Reshaping a minibinder against an antitoxin's toxin-binding domain

The target was an antitoxin Xre/MbcA/ParS-like toxin-binding domain-containing protein from Salinarimonas ramus: MARGVCGRLDVIRDKGMIPSADLAKIIDASPETVSRWRQGRAHPRPEAERMILQLEYVVEQLSGIYEPAEARLWLFSPQKLLDGATPVDAIRQGRIDDVRRLVDESRDGVYM

The starting design was a minibinder of 87 residues: MSEAERRLRRRFLAAIQMAENIFDALADADDDDDDDDDDDDDADRFFDALLYLFLRIVPEARNAPNPEPFSPLIKEFAEILRRFRGA

Computed backbone of the complex, before any changes:
Amino acid sequence: MARGVCGRLDVIRDKGMIPSADLAKIIDASPETVSRWRQGRAHPRPEAERMILQLEYVVEQLSGIYEPAEARLWLFSPQKLLDGATPVDAIRQGRIDDVRRLVDESRDGVYM
Amino acid sequence: MSEAERRLRRRFLAAIQMAENIFDALADADDDDDDDDDDDDDADRFFDALLYLFLRIVPEARNAPNPEPFSPLIKEFAEILRRFRGA
């Protein structure tokens, strides 16, 4: 089933411990704008939609190895493998391939 | 080892891996910078978060039916935390 914006925001909140207020800061949108997206009264612009999709993807992958609070910490912490950037900053900068690589390595490392 | 214990071990390894990546990233920033107090605030914030994680996961390991395999992981995580504070 294709997931709507509300469902994607629910995944980000529940699996990444990132409520709509924090998401608004990441995307550079107002909390009221995010509320309208949740209600279906507006649709995110392409750049915001990209970041929502990418955040949802990452928190889904992290949910296999991290509890939600741990996934949040991972997302907002500097990472050596991102040259000191946080995964959230890397997503905002369009560096999703770097973040995906880090996620894959993190998941592979716990099955050794 | 039970399936629950294997899952706990993976969670512990993931926590150690994250802590090492954060510490290494912060240590690299210290090499690049002069005396700026803002860097100390960031390290304290990440230390507190990692300590909170440690305090949540260690009791689960100690209460496991076979706790002895977790002792080296507990020691490794604790050593990372000491490096955060001992810098």
């Amino acid at each position: 089933m294709a997931r709507g914006v509300c469902g994607r925001l629910d995944v980000i909140r529940d699996k990444g411990m990132i409520p709509s207020a924090d998401l608004a800061k990441i995307i550079d949108a107002s909390p009221e704008t995010v509320s309208r997206w949740r209600q279906g009264r507006a649709h995110p612009r392409p750049e915001a939609e990209r970041m929502i999709l990418q955040l949802e993807y990452v928190v889904e992958q992290l949910s296999g190895i991290y509890e939600p609070a741990e996934a949040r910490l991972w997302l907002f912490s500097p990472q050596k493998l991102l040259d000191g950037a946080t995964p959230v900053d890397a997503i905002r900068q369009g560096r999703i391939d770097d973040v995906r690589r880090l996620v894959d390595e993190s998941r592979d490392g716990v099955y050794m | 080892m039970s399936e629950a214990e294997r899952r706990l071990r993976r969670r512990f390894l993931a926590a150690i891996q994250m802590a090492e990546n954060i510490f290494d990233a912060l240590a690299d920033a210290d090499d690049d910078d002069d005396d700026d107090d803002d860097d100390d605030d960031d390290a304290d914030r990440f230390f507190d978060a990692l300590l909170y994680l440690f305090l949540r996961i260690v009791p689960e390991a100690r209460n496991a039916p076979n706790p002895e395999p977790f002792s080296p992981l507990i020691k490794e995580f604790a050593e990372i935390l000491r490096r955060f504070r001992g810098a």

The site ran from target Tyr66, along a helix bearing Glu70, Leu73 and Trp74, into a loop spanning Ser77 to Lys80, with Ser106, Val110 and Tyr111 on another helical stretch. The binder's first helix made most of the contacts, while its second lay against target Glu70, Leu73, Ser77 and Pro78. Every structure, and every gain, loss or lack of change, was estimated by computation rather than measured. Each variant was built on the incumbent, the best design up to that point, and compared with it.

The first variant changed binder arginine 11 to lysine and alanine 25 to serine, and computed binding went down sharply. Both sat in the first helix, where Arg11 had formed a salt bridge with target Glu70 and Ala25 had rested on target Pro78 and Gln79. Lysine keeps the charge with less reach, and serine adds polarity, so either might have upset the fit. The variant could not be placed reliably on the target.

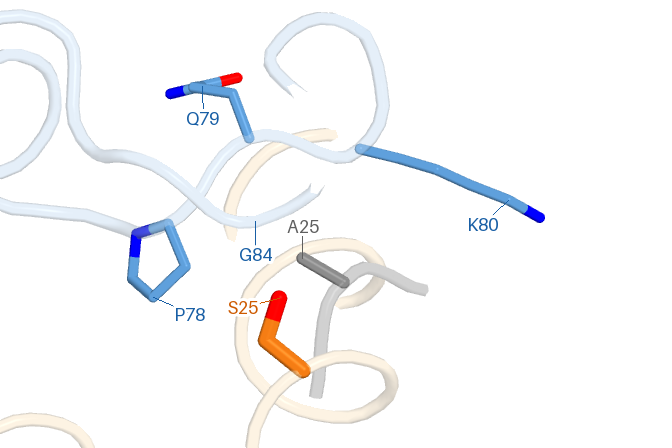
Binder alanine 25 to serine near target Pro78, Gln79 and Lys80, with the old side chain in gray, the new one in orange and target residues in blue. Throughout, dashed lines are the polar contacts of just the one model drawn; some don't hold up in repeat predictions, and the text doesn't count them.

Swapping binder asparagine 21 to histidine, isoleucine 22 to leucine and aspartate 28 to glutamate was predicted to be very harmful. These first-helix residues had lined the target loop: Asn21 shared a backbone hydrogen bond with its Lys80, Ile22 touched its Ser77, and Asp28 paired with the Lys80 charge. The loop may have been sensitive to side-chain shape, but no trustworthy complex emerged to show how.

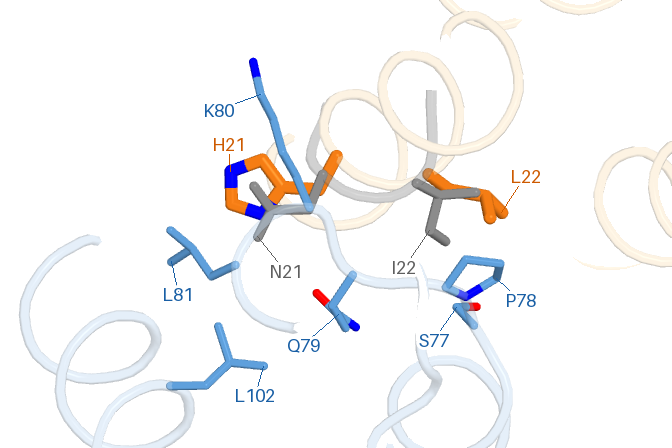
Binder asparagine 21 to histidine and isoleucine 22 to leucine beside target Ser77 through Leu81.

In the binder's second helix, changing alanine 49 to leucine and leucine 50 to aspartate sent computed binding far down. Ala49 had sat against target Leu73, which Leu50 only grazed, and the variant had no convincing placement. Crowding at position 49 and a charge beside a hydrophobic residue were both plausible causes.

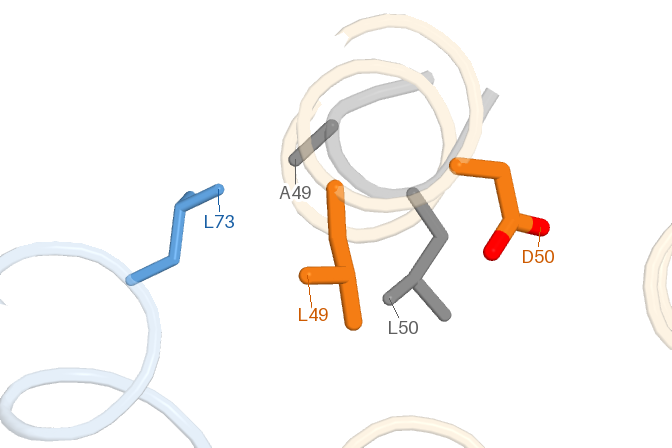
Binder alanine 49 to leucine and leucine 50 to aspartate next to target Leu73.

Binder arginine 10 to alanine, made alone, was predicted to be harmful. The first-helix arginine had lain against target Val110 and Tyr111, and without it the docking became uncertain. Arginine offers a long packing surface as well as a charge, and a methyl group probably could not replace that.

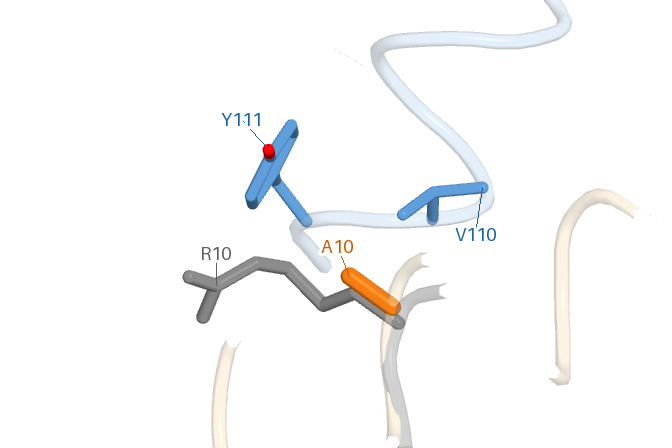
Binder arginine 10 to alanine near target Val110 and Tyr111.

With binder alanine 14 changed to phenylalanine, computed binding went down. Ala14, in the first helix, had nestled against target Tyr66, close enough to hydrogen-bond to it through the binder backbone. Such a close approach likely left no room for a ring, although the variant gave no dependable structure to confirm it.

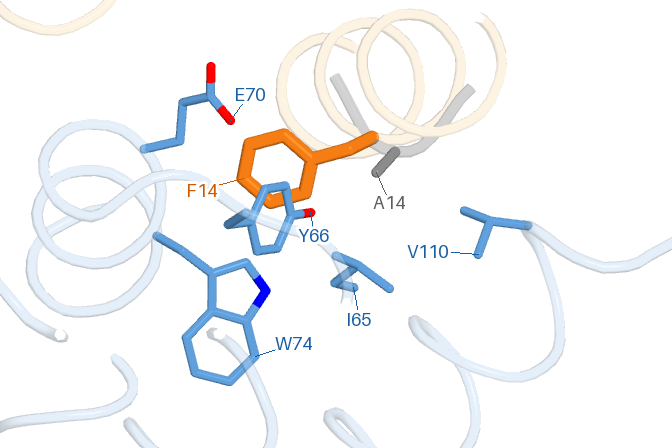
Binder alanine 14 to phenylalanine, laid onto the earlier design's pose, among target Ile65, Tyr66 and Trp74.

The next variant took binder alanine 25 to tyrosine and aspartate 28 to phenylalanine, a pair predicted to be harmful. It put bulk where alanine had met target Pro78 and Gln79, and removed the acid that had paired with target Lys80. Either could have mattered, and how the rings sat remained unresolved.

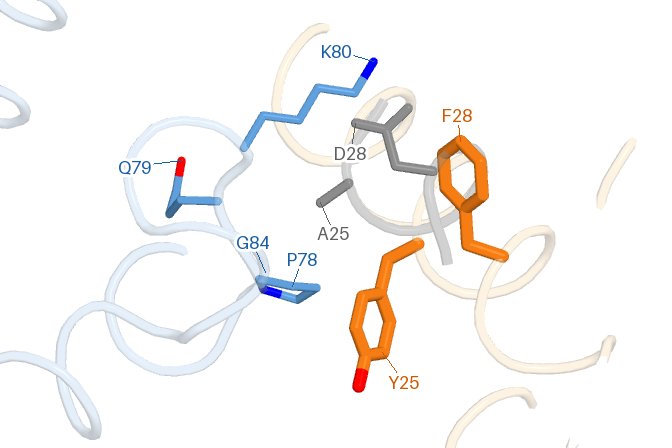
Binder alanine 25 to tyrosine and aspartate 28 to phenylalanine by target Pro78, Gln79 and Lys80.

When binder methionine 18 went to leucine and asparagine 21 to serine, computed binding went up. Leu18 kept methionine's contacts with target Tyr66, Leu73 and Trp74, using a less flexible side chain. Ser21 hydrogen-bonded to target Gln79 and the Lys80 backbone, where asparagine had made a backbone-to-backbone bond. Nearby, binder Gln17 stopped packing against target Ser106 and moved its hydrogen bond to that residue's backbone. A firmer hydrophobic fit or a short hydroxyl suited to the loop could explain the gain. Both swaps were carried forward.

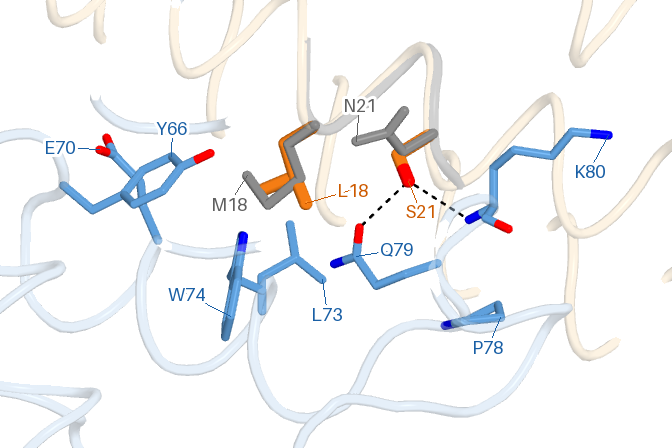
Binder methionine 18 to leucine and asparagine 21 to serine with target Tyr66, Leu73, Trp74, Gln79 and Lys80.

On this new incumbent, binder leucine 26 to isoleucine lowered computed binding. The first-helix leucine had leaned on target Pro78, whereas isoleucine hardly reached it. Branching closer to the backbone apparently withdrew hydrophobic surface from the proline ring.

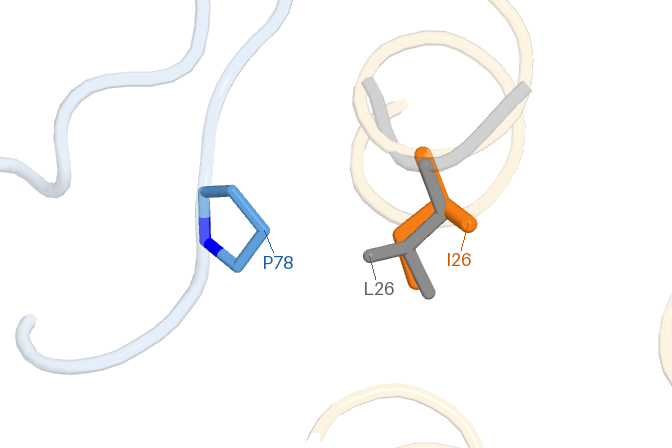
Binder leucine 26 to isoleucine beside target Pro78.

Changing binder alanine 15 to leucine drove computed binding up by a large margin. From the first helix, alanine had only brushed target Tyr66, while leucine packed against both Tyr66 and Glu70, probably filling unused space. Binder Ser21 also gained a backbone-to-backbone bond with target Lys80, though binder Ala14 and Leu18 lost contact with target Ile65 and Tyr66, respectively. This variant became the incumbent.

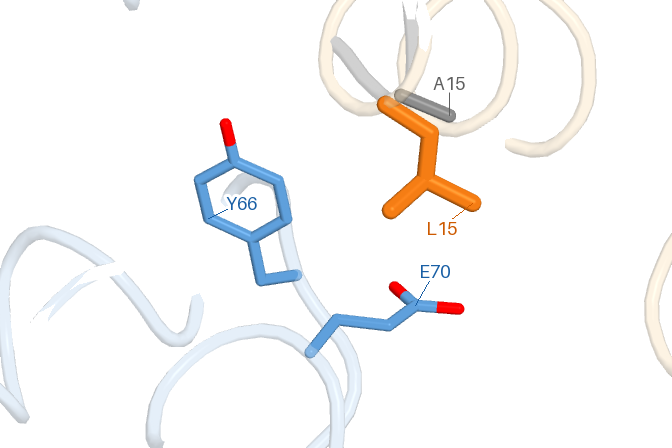
Binder alanine 15 to leucine beside target Tyr66 and Glu70.

Binder leucine 13 to isoleucine with glutamine 17 to isoleucine was predicted to be harmless but no help, and the incumbent stayed. Ile13 still met target Val110. Ile17 kept glutamine's contact with target Gly109 but lost its hydrogen bond to the Ser106 backbone, suggesting that the bond was dispensable or its loss was offset.

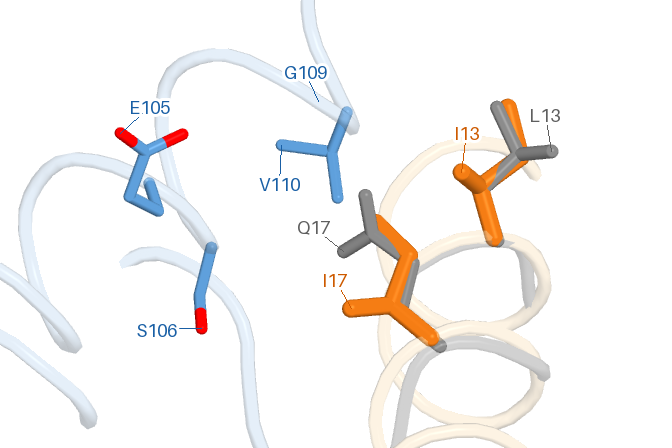
Binder glutamine 17 to isoleucine and leucine 13 to isoleucine near target Ser106, Gly109 and Val110.

Swapping binder leucine 15 to lysine brought computed binding down. Lysine formed a salt bridge with target Glu70 but gave up the packing on Tyr66. Binder Arg11 meanwhile switched its salt bridge from target Glu70 to Glu67, and binder Leu13 came off target Val110. The new charge pair seemed a poor trade for hydrophobic cover over the tyrosine.

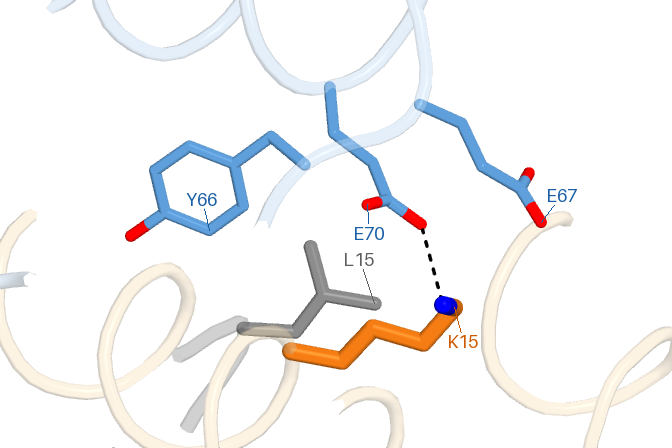
Binder leucine 15 to lysine with target Tyr66, Glu67 and Glu70.

A variant combining binder arginine 10 to glutamine, arginine 11 to glutamine and aspartate 28 to glutamate was predicted to be severely harmful. Arg10 had covered target Val110 and Tyr111, Arg11 had engaged target Glu67 and Glu70, and Asp28 had paired with target Lys80. No reliable arrangement replaced these. Removing positive charge beside the glutamates was a plausible cause, but the swaps could not be separated.

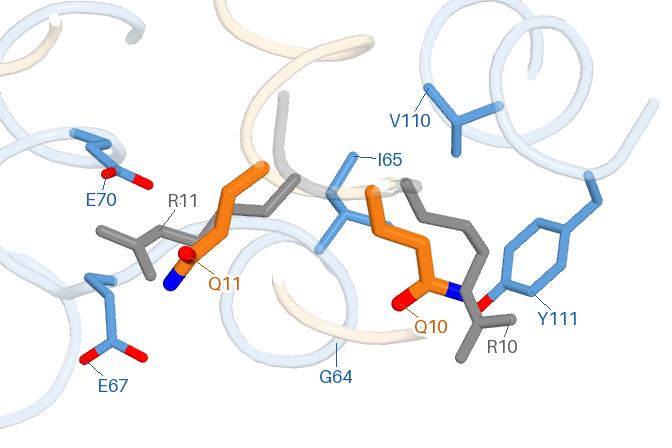
Binder arginines 10 and 11 to glutamine, laid onto the earlier design's pose, near target Glu67, Glu70, Val110 and Tyr111.

Together, binder aspartate 42 to arginine, phenylalanine 46 to leucine and leucine 53 to phenylalanine, all in the second helix, were predicted to be helpful. Arg42 reached target Pro78, where aspartate had made no lasting contact. Leu46 held on to target Pro78 but let go of Ser77, and Phe53 added target Ala69 to the contacts with Glu70 and Leu73. In the first helix, Ala14 regained target Ile65, while Asp28 kept only its salt bridge to target Lys80. Broader second-helix packing may have been responsible, though no single swap could be credited. All three entered the incumbent.

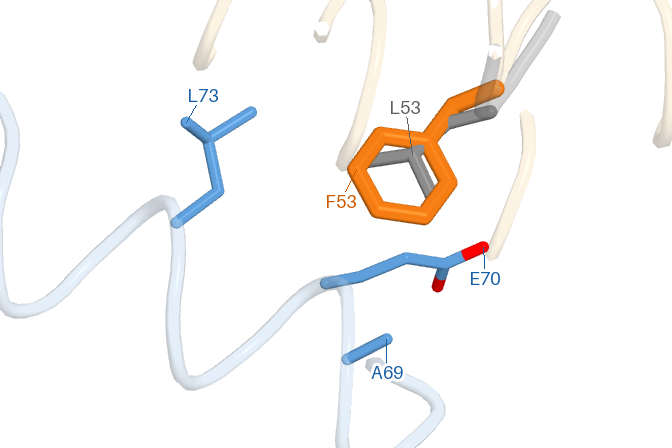
Binder leucine 53 to phenylalanine beside target Ala69, Glu70 and Leu73.

After binder arginine 10 was changed to leucine, aspartate 28 to proline and leucine 46 to lysine, computed binding fell. Leu10 retained target Val110 but not Tyr111, and Pro28, a poor helix former, lost the salt bridge to target Lys80. Lys46 traded target Pro78 for hydrogen bonds to Ser77 and the Phe76 backbone, and several first-helix contacts shifted. The new polar contacts apparently did not make up for the losses.

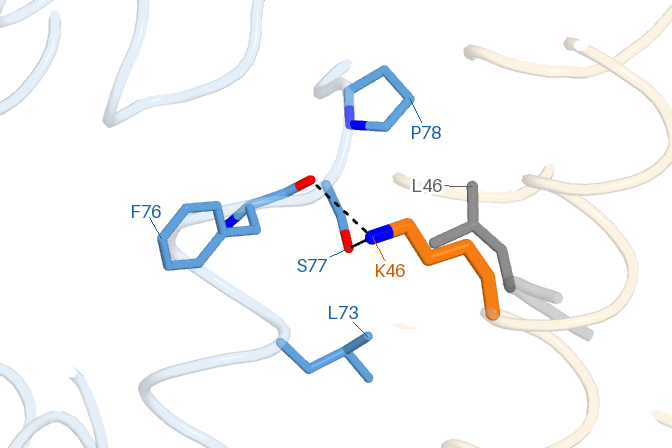
Binder leucine 46 to lysine near target Phe76, Ser77 and Pro78.

The pairing of binder aspartate 24 to histidine with leucine 46 to tyrosine was predicted to be harmful. His24 touched target Lys80 as aspartate had, and Tyr46 met target Ser77 as well as Pro78, but binder Arg42 lost its hold on that proline. That loss, or the removal of an acid near the lysine, might have been the cost; the contacts did not settle it.

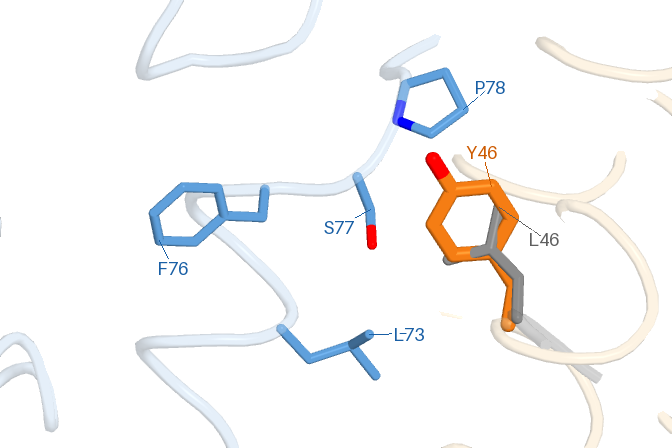
Binder leucine 46 to tyrosine with target Leu73, Ser77 and Pro78.

Binder leucine 15 to serine with glutamine 17 to tyrosine took computed binding steeply down. Ser15 scarcely reached target Tyr66 and no longer packed against Glu70. Tyr17 lay on target Glu105 and Ser106, giving up the backbone hydrogen bond and the Gly109 contact. Further off, binder Arg7 lost its bond to the target Gly64 backbone, and binder Phe53 left target Ala69 and Leu73. The results with alanine and lysine at position 15 pointed to the missing leucine, although the tyrosine may have contributed.

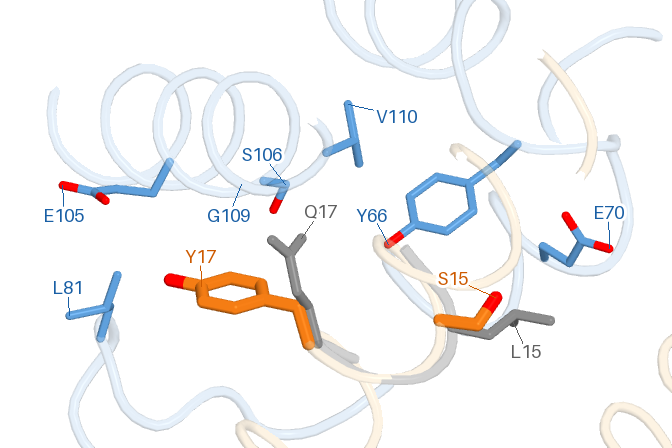
Binder glutamine 17 to tyrosine and leucine 15 to serine with target Tyr66, Glu70, Glu105 and Ser106.

The best design overall carried Leu15, Leu18, Ser21, Arg42, Leu46 and Phe53, with a confidently modelled interface and computed binding far above that of the start: MSEAERRLRRRFLALIQLAESIFDALADADDDDDDDDDDDDRADRLFDALLYFFLRIVPEARNAPNPEPFSPLIKEFAEILRRFRGA

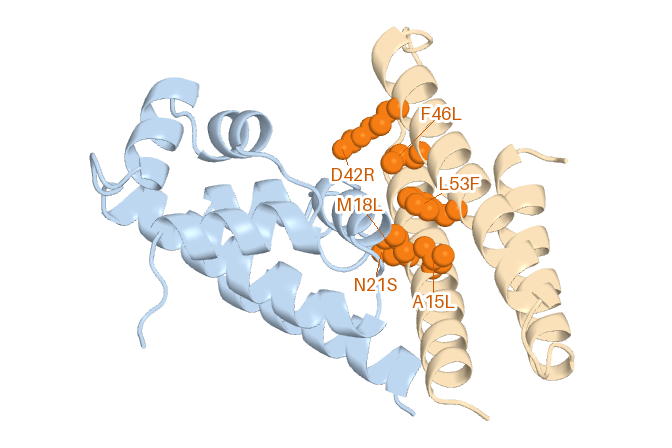
The whole final complex, with the target in pale blue, the binder in pale orange and side chains that differ from the start as orange spheres.

Against this target, the predictions favored a hydrophobic centre on the binder's first helix. The clearest preference was leucine at position 15, over target Tyr66 and Glu70, accompanied by a small alanine at 14 and by Leu18 on target Leu73 and Trp74. To one side, the favored design kept Arg10 across target Val110 and Tyr111 and Arg11 paired with target Glu70. To the other, it met the target's Pro78 to Lys80 loop with a hydrogen-bonding Ser21, a small Ala25, leucine rather than isoleucine at 26, and aspartates at 24 and 28. On the second helix, Arg42, Leu46 and Phe53 were favored as a set, spanning target Pro78 to Ala69. Binder positions 13 and 17 tolerated isoleucine together.

The predictions argued against trimming binder Arg10, placing a ring at 14, or using small or polar residues at 15. On the weaker evidence of combined swaps, they also disfavored replacing Arg11 or Asp28, adding bulk at 25 or 49, and putting a charge at 46 or 50.